Designing a nanobody against a DUF3572 protein

The target is a DUF3572 domain-containing protein from Hyphomicrobiales.

Target sequence: MIANQEEAEELAIEALGFIAQDNELTGRFLALTGLAGDDIRQAVATPGFQAGVLEFLLSHEPTLLAFCSAALKDPQQVAQAFALLPGGKHIER

Starting nanobody, numbered sequentially along the chain: QVQLVESGGGLVQAGGSLRLSCAASGFTVQEHTVYWYRQAPGKEREWVAAIFPGGFPSEYADSVKGRFTISRDNAKNTVYLQMNSLKPEDTAVYYCYVKIGRSYWGQGTQVTVSA

Backbone model:
Amino acid sequence: MIANQEEAEELAIEALGFIAQDNELTGRFLALTGLAGDDIRQAVATPGFQAGVLEFLLSHEPTLLAFCSAALKDPQQVAQAFALLPGGKHIER
Amino acid sequence: QVQLVESGGGLVQAGGSLRLSCAASGFTVQEHTVYWYRQAPGKEREWVAAIFPGGFPSEYADSVKGRFTISRDNAKNTVYLQMNSLKPEDTAVYYCYVKIGRSYWGQGTQVTVSA
Repeated sequence: MIANQEEAEELAIEALGFIAQDNELTGRFLALTGLAGDDIRQAVATPGFQAGVLEFLLSHEPTLLAFCSAALKDPQQVAQAFALLPGGKHIER
Repeated sequence: QVQLVESGGGLVQAGGSLRLSCAASGFTVQEHTVYWYRQAPGKEREWVAAIFPGGFPSEYADSVKGRFTISRDNAKNTVYLQMNSLKPEDTAVYYCYVKIGRSYWGQGTQVTVSA
């Protein structure tokens, strides 16, 4: 159960770690979020980056399910975490 | 076989510094995300820092940001946590952790910060 922003941030860090260990996922994440380039360090520091990590997962069902299986979470917990992060929103569908 | 061995903990006065080491075997620290967690008595284990493969900058919990630095030495296959400006609230057992298929934790190293 994701109850607050601190827990949501921790889940986002786990999600980023999952993506970063897989070159294909990293490439897709950078391309789809517009971070393919040389400014990744600055982009990571901006508000909303962590929400963007979870949004990437929520937008790609097979990847979301792979992360959830690895992290022992369910997709609803990822959606809850997204809603609690700066730049996130409640997802109804 | 994946193994993680932490070292470098100890007793230090508030304001002091320590460097923790996480010696890894069975995988390369260059290619995997390595995390530091800590657990204070009576509290749940909490995330402290992460170092990612590739070009992603390391991340820190708000409570340690600016004071702790995670780094790695690929030649020694070791991850470090440099802890500066230590506070009594940093007192905990510190663990390194990786997820490679399954979860692997080190045994932990005790850090005690006295007032």

None of these binders has been made or tested, so every structure and binding effect is a prediction.

Q: What happens when H32W is made in the binder's CDR1?

A: Predicted binding is greatly reduced. H32 rests against target Q21, whereas the tryptophan variant cannot be placed reliably on the target. The larger ring may not fit here. The starting design remains the reference, the best so far.

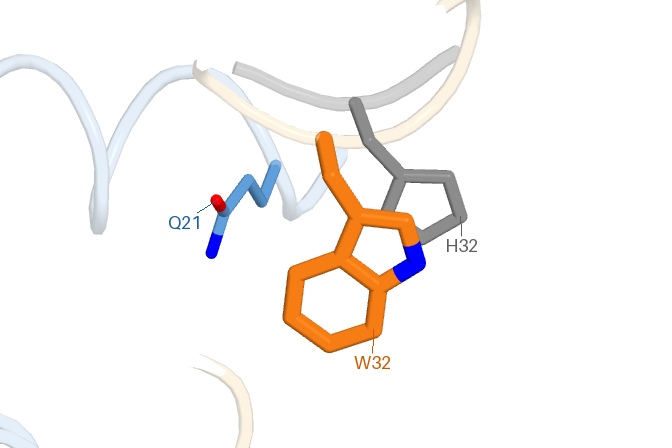
H32W beside target Q21, with the old side chain gray, the new one orange and the target blue. Here and below, any dashes link polar atoms that lie close in one sampled model; a bond that most other predictions lack is treated as absent in the text.

Q: What comes of pairing G55E in CDR2 with G101D in CDR3?

A: Predicted affinity increases. Binder position 55 only grazes target I40, before and after, and position 101 makes no lasting contact either way. The contacts do not explain the gain, and neither mutation can be credited alone. Both enter the reference.

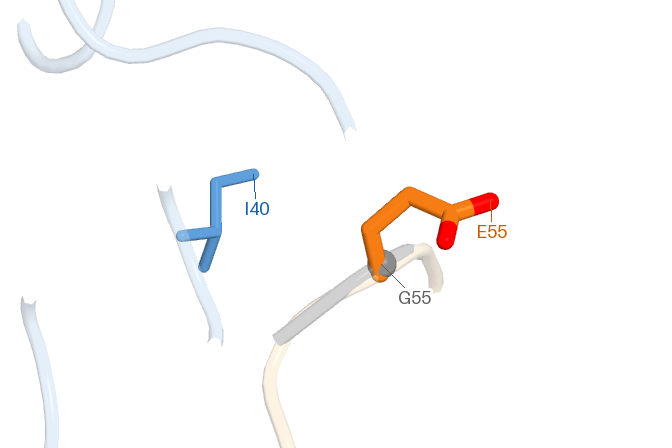
G55E near target I40.

Q: How does P57G in CDR2 fare?

A: Predicted binding is essentially unchanged. P57 lies against target R41 and V44, and glycine gives up that contact. Binder F52 and E55 meanwhile settle against target I13 and I40, respectively, which may compensate. The reference keeps proline.

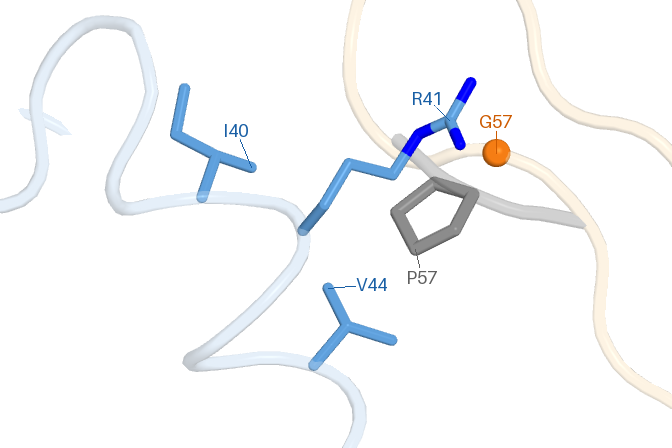
P57G with target I40, R41 and V44.

Q: What do T33N in CDR1 and E55I in CDR2 do together?

A: They score far below the reference and are dropped. Like threonine, N33 hydrogen-bonds to the backbone of target G17 and to Q21, while I55 reaches target T26 and L30. However, binder F52 leaves target A20, and binder K99 loses its backbone hydrogen bond to Q21. The new contacts may come at the expense of the surrounding fit, though either mutation could be responsible.

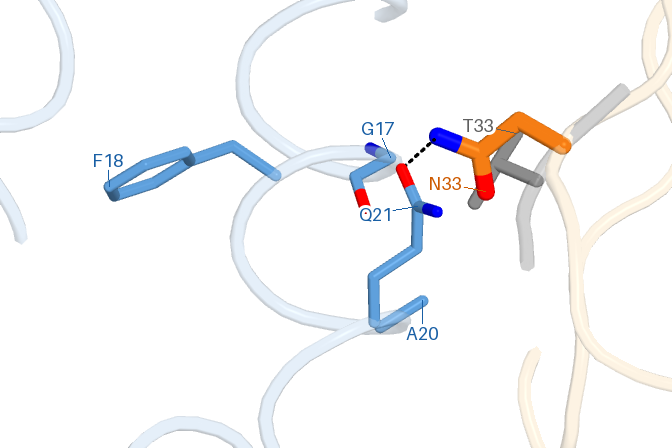
T33N with target G17, F18, A20 and Q21.

Q: What about E31D and T33S, both in CDR1?

A: Predicted affinity holds steady, and neither is kept. Either acid at binder position 31 just brushes target Q21. Serine preserves threonine's close approach to target G17 and its hydrogen bonds to the G17 backbone and Q21. A small hydroxyl-bearing side chain seems sufficient against glycine, which leaves the helix backbone exposed.

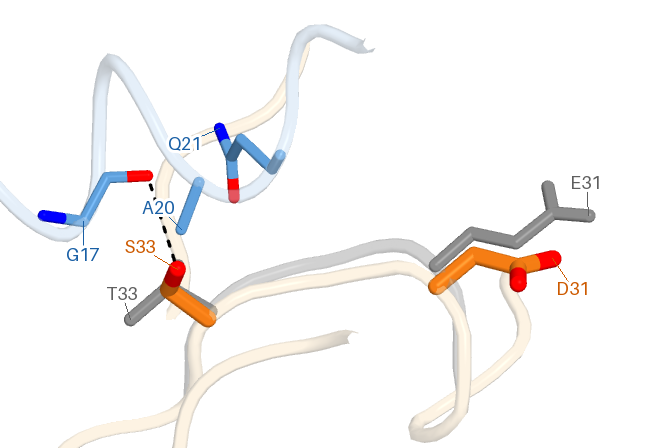
T33S and E31D with target G17, A20 and Q21.

Q: How does the design respond to F52I in CDR2?

A: Predicted binding is much weaker, so F52 stays. Its ring covers target L16, G17 and A20, while isoleucine reaches only L16. Binder T33 also loses its hold on G17 and Q21, and new polar contacts, including a salt bridge from binder K99 to target E14, do not make up the difference. A flat ring probably suits this shallow stretch of helix better than a branched chain.

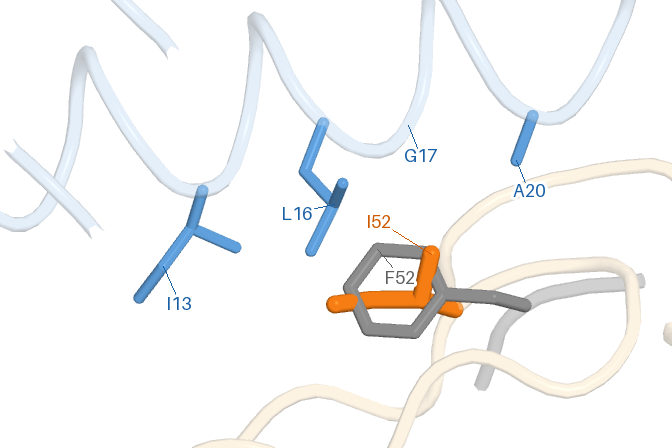
F52I with target I13, L16, G17 and A20.

Q: What is the effect of H32N in CDR1?

A: It scores level with the reference and is not adopted. Histidine only skims target Q21 in this reference, as does asparagine, while binder T33 gains contact with Q21. Position 32 appears to need no ring.

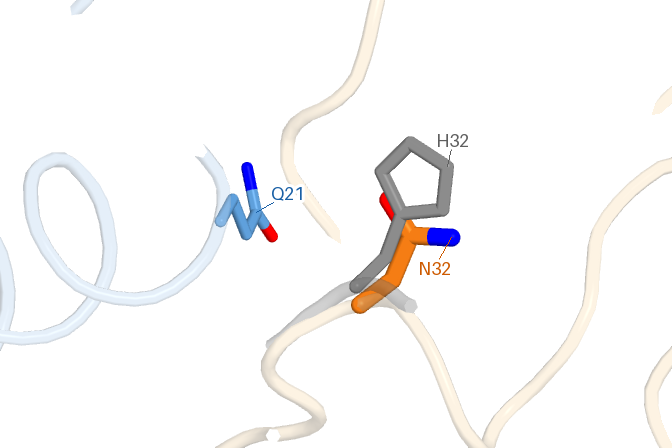
H32N beside target Q21.

Q: What follows from K99L in CDR3?

A: A large predicted gain. Lysine contacts target A70 and hydrogen-bonds to its backbone. Leucine gives up that bond but nestles among target E14, F18, F67, A70 and A71, retaining the binder's backbone hydrogen bond to Q21. Binder Y35 also gains a hydrogen bond to the backbone of E14. This largely nonpolar pocket likely prefers leucine because it can be buried without the cost of stripping water from a charge. K99L joins the reference.

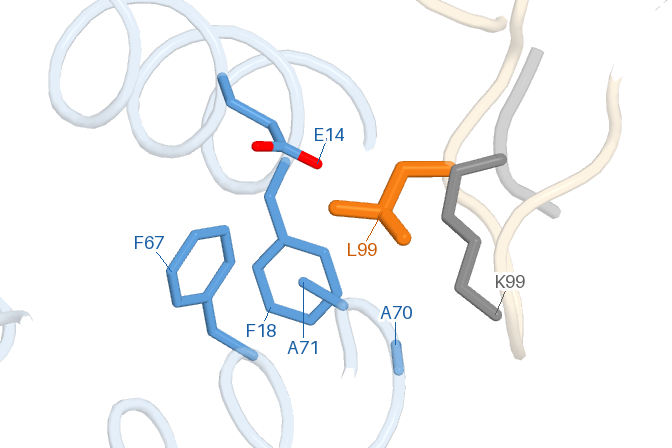
K99L with target E14, F18, F67, A70 and A71.

Q: How does Y35W in CDR1 compare?

A: Predicted binding is about the same, and Y35 is retained. Tyrosine sits against target I13 and E14 and hydrogen-bonds to the E14 backbone. Tryptophan contacts E14 and G17 without that bond, and binder L99 loses touch with E14. The hydrogen bond seems dispensable when a larger aromatic surface takes its place.

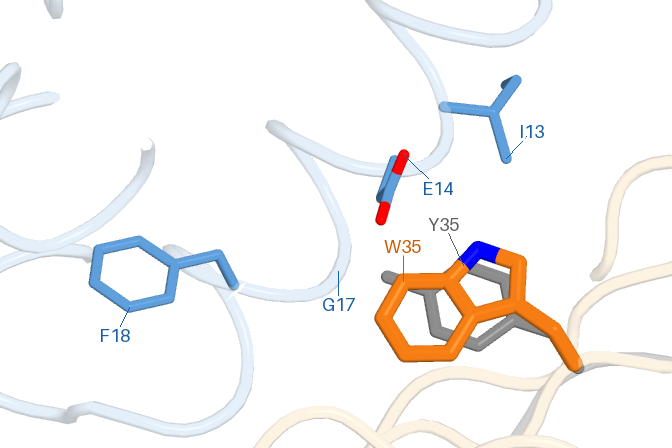
Y35W with target I13, E14, G17 and F18.

Q: What does R102G do in CDR3?

A: Predicted affinity hardly moves, so the reference stands. Arginine and glycine both have only marginal contact with target A70, and binder S103 picks up a hydrogen bond to the A70 backbone. The arginine side chain appears to contribute little.

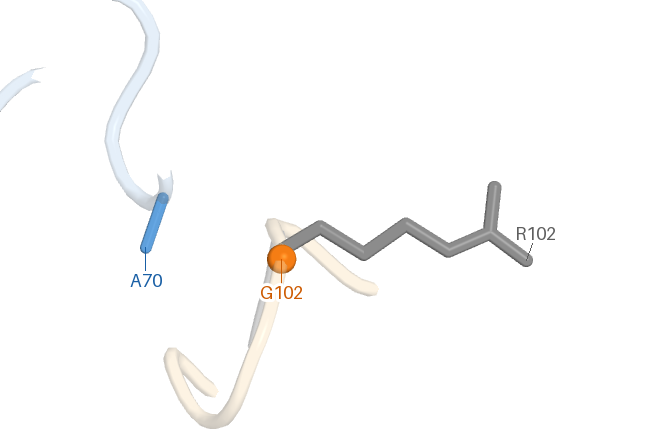
R102G near target A70.

Q: What happens with I100K, also in CDR3?

A: Predicted binding is again unchanged, and I100 stays. Both side chains merely skirt target F18, Q21 and A70. Elsewhere, binder F56 trades target F29 for V44, and binder S103 bonds to the A70 backbone. Position 100 probably lies outside the pocket that holds L99, which would let it accept a positive charge.

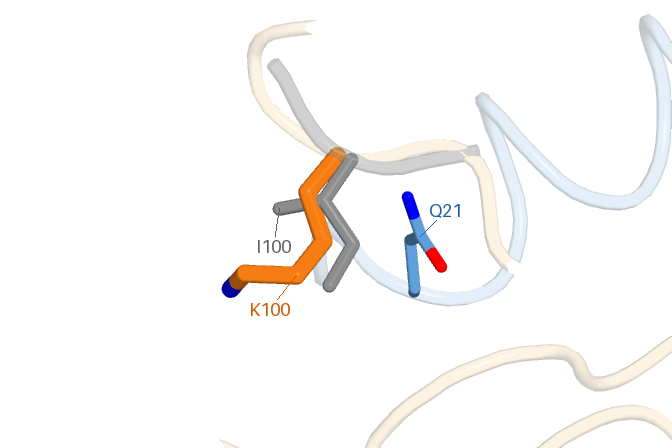
I100K near target Q21.

Q: Where does F52G in CDR2 leave the design?

A: Far below the reference, which keeps F52. Glycine forfeits the ring's contacts with target L16, G17 and A20, and binder F56 loses target F29. Together with F52I, this suggests that the broad aromatic face is what matters here.

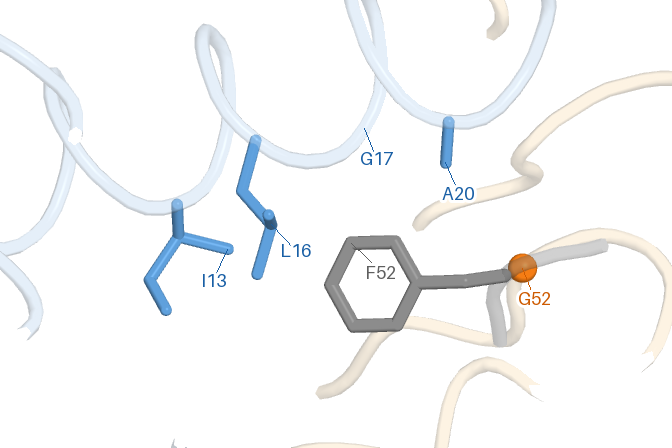
F52G with target I13, L16, G17 and A20.

Q: What is the result of Y35R in CDR1?

A: Predicted affinity decreases sharply, and the mutation is discarded. Tyrosine's contacts with target I13 and E14 give way to a complex too uncertain to interpret. Arginine might be expected to pair with E14, but a flexible, charged chain may be a poor substitute for the surface that tyrosine or tryptophan supplies.

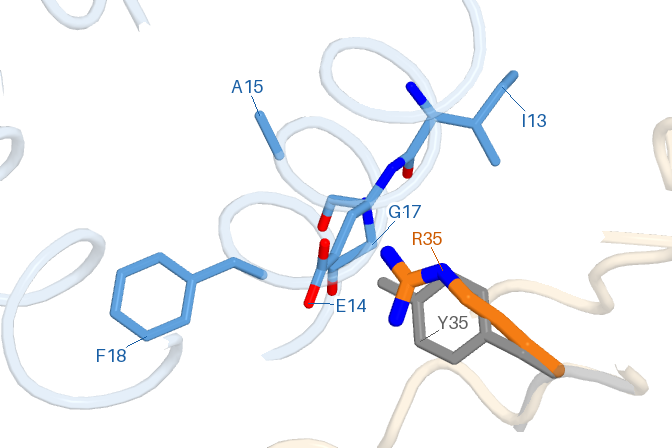
Y35R overlaid on the reference pose, with target I13, E14, A15, G17 and F18.

Q: How do H32S in CDR1 and I100V in CDR3 perform together?

A: They score about the same as the reference and are not carried forward. S32 touches target Q21 more lightly than histidine does, and V100 keeps only a faint contact with Q21, no longer reaching F18 or A70. Binder F56 slips off target F29 and binder L99 off target E14, at no evident cost. Both positions seem to tolerate smaller side chains.

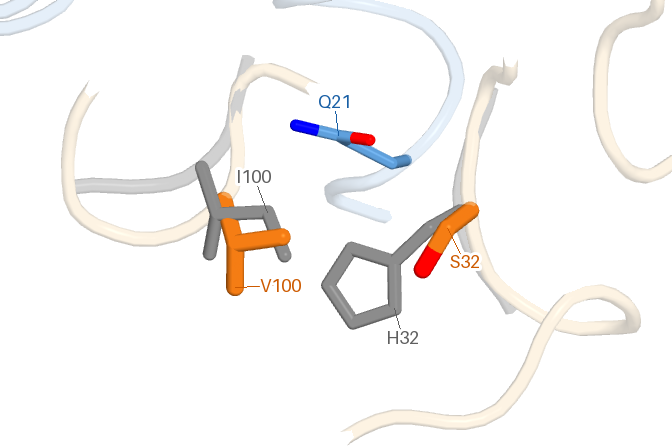
H32S and I100V near target Q21.

Q: What does E59F in CDR2 bring?

A: No appreciable change in predicted binding, so E59 remains. Glutamate lies against target I13, and phenylalanine extends the contact to L16 and V44. Binder S103, however, loses a backbone-to-backbone hydrogen bond with target A70. More hydrophobic contact does not automatically give a better design.

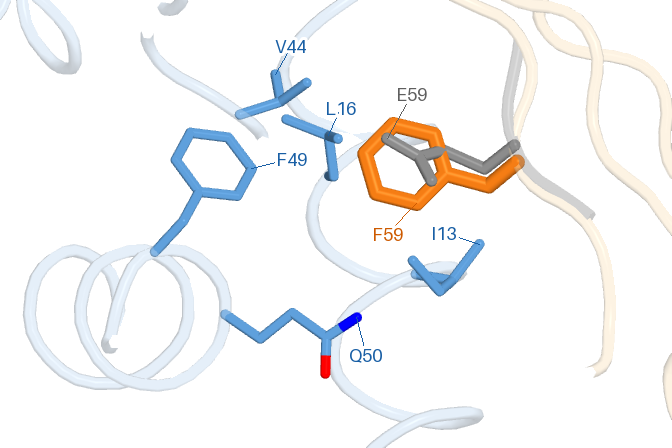
E59F with target I13, L16, V44, F49 and Q50.

Q: What happens when Y35F in CDR1 is combined with L99F in CDR3?

A: Predicted binding is far weaker, and both are rejected. The nanobody docks differently: F35 moves from target I13 and E14 to G27, L30 and A31, while F99 abandons the F18 and F67 pocket for target L30 and G37. The ring may be too bulky for that pocket, but the missing tyrosine hydroxyl could also contribute.

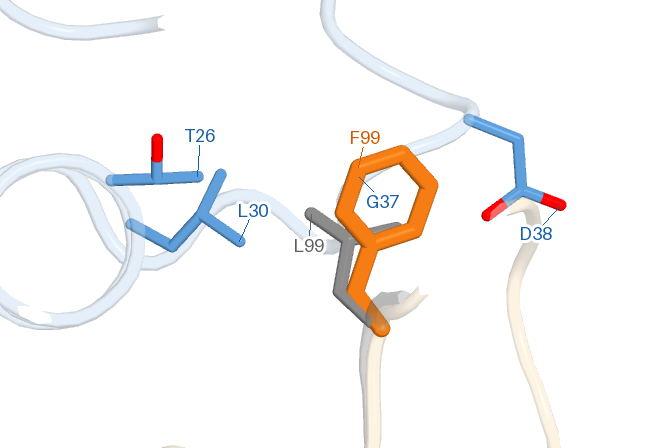
L99F with target T26, L30, G37 and D38, the reference binder overlaid on the variant's pose.

Q: And L99F with I100D, both in CDR3?

A: A large predicted loss, leaving the reference as it is. Where L99 fills the pocket and I100 sits at its rim, the variant has no dependable binding geometry. L99F is shared with the previous round and is the natural suspect, but it is never tried alone, and aspartate at position 100 may carry its own penalty.

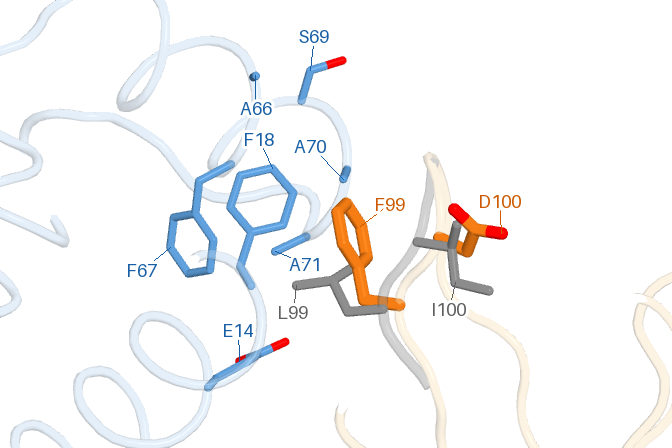
L99F and I100D overlaid on the reference pose, with target E14, F18, F67, A70 and A71.

Q: What does E31L do in CDR1?

A: Predicted binding is strongly reduced, and E31 is kept. Glutamate only brushes target Q21, yet with leucine the nanobody finds no well-defined placement. The contacts do not explain this. Since aspartate is tolerated alongside T33S, an acidic or polar residue may matter here indirectly.

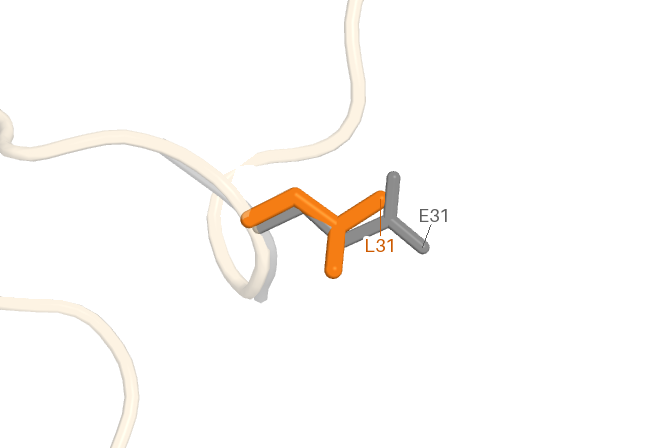
E31L overlaid on the reference pose, with no target residue near enough to draw.

The best design overall carries G55E, G101D and K99L. It scores far above the start, and its interface is modelled with confidence.

Final sequence: QVQLVESGGGLVQAGGSLRLSCAASGFTVQEHTVYWYRQAPGKEREWVAAIFPGEFPSEYADSVKGRFTISRDNAKNTVYLQMNSLKPEDTAVYYCYVLIDRSYWGQGTQVTVSA

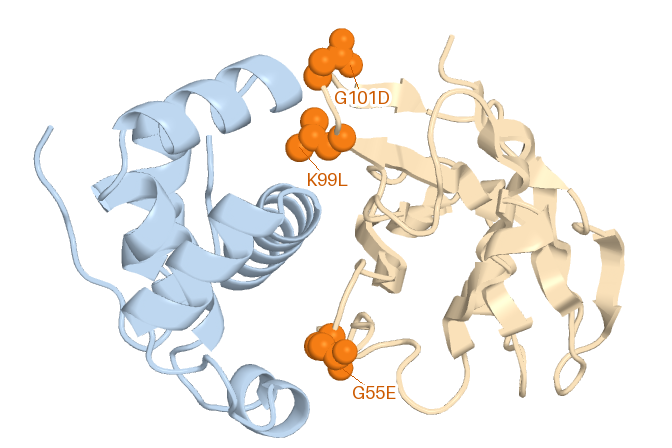
The final complex, with the target pale blue, the binder pale orange and the mutated side chains as orange spheres.

For this target, the predictions favor a binder that covers the helical face from E10 to Q21 and fills the adjoining pocket at F18, F67, A70 and A71. Leucine at binder position 99 suits that pocket far better than lysine. Position 52 calls for phenylalanine over target L16, G17 and A20, position 35 for tyrosine or tryptophan against target E14, and position 33 for threonine or serine at the G17 backbone. Binder W47, P53, F56 and Y97 also carry the interface, though no round varies them. E55 and D101 are favored as a pair, for reasons the contacts leave open.

The predictions allow more freedom at binder positions 57, 59 and 102, and accept asparagine or serine at 32 and lysine or valine at 100. They argue against tryptophan at 32, leucine at 31, arginine at 35, and isoleucine or glycine at 52. T33N with E55I, and L99F with either Y35F or I100D, are disfavored as combinations, with no single mutation shown to be the cause.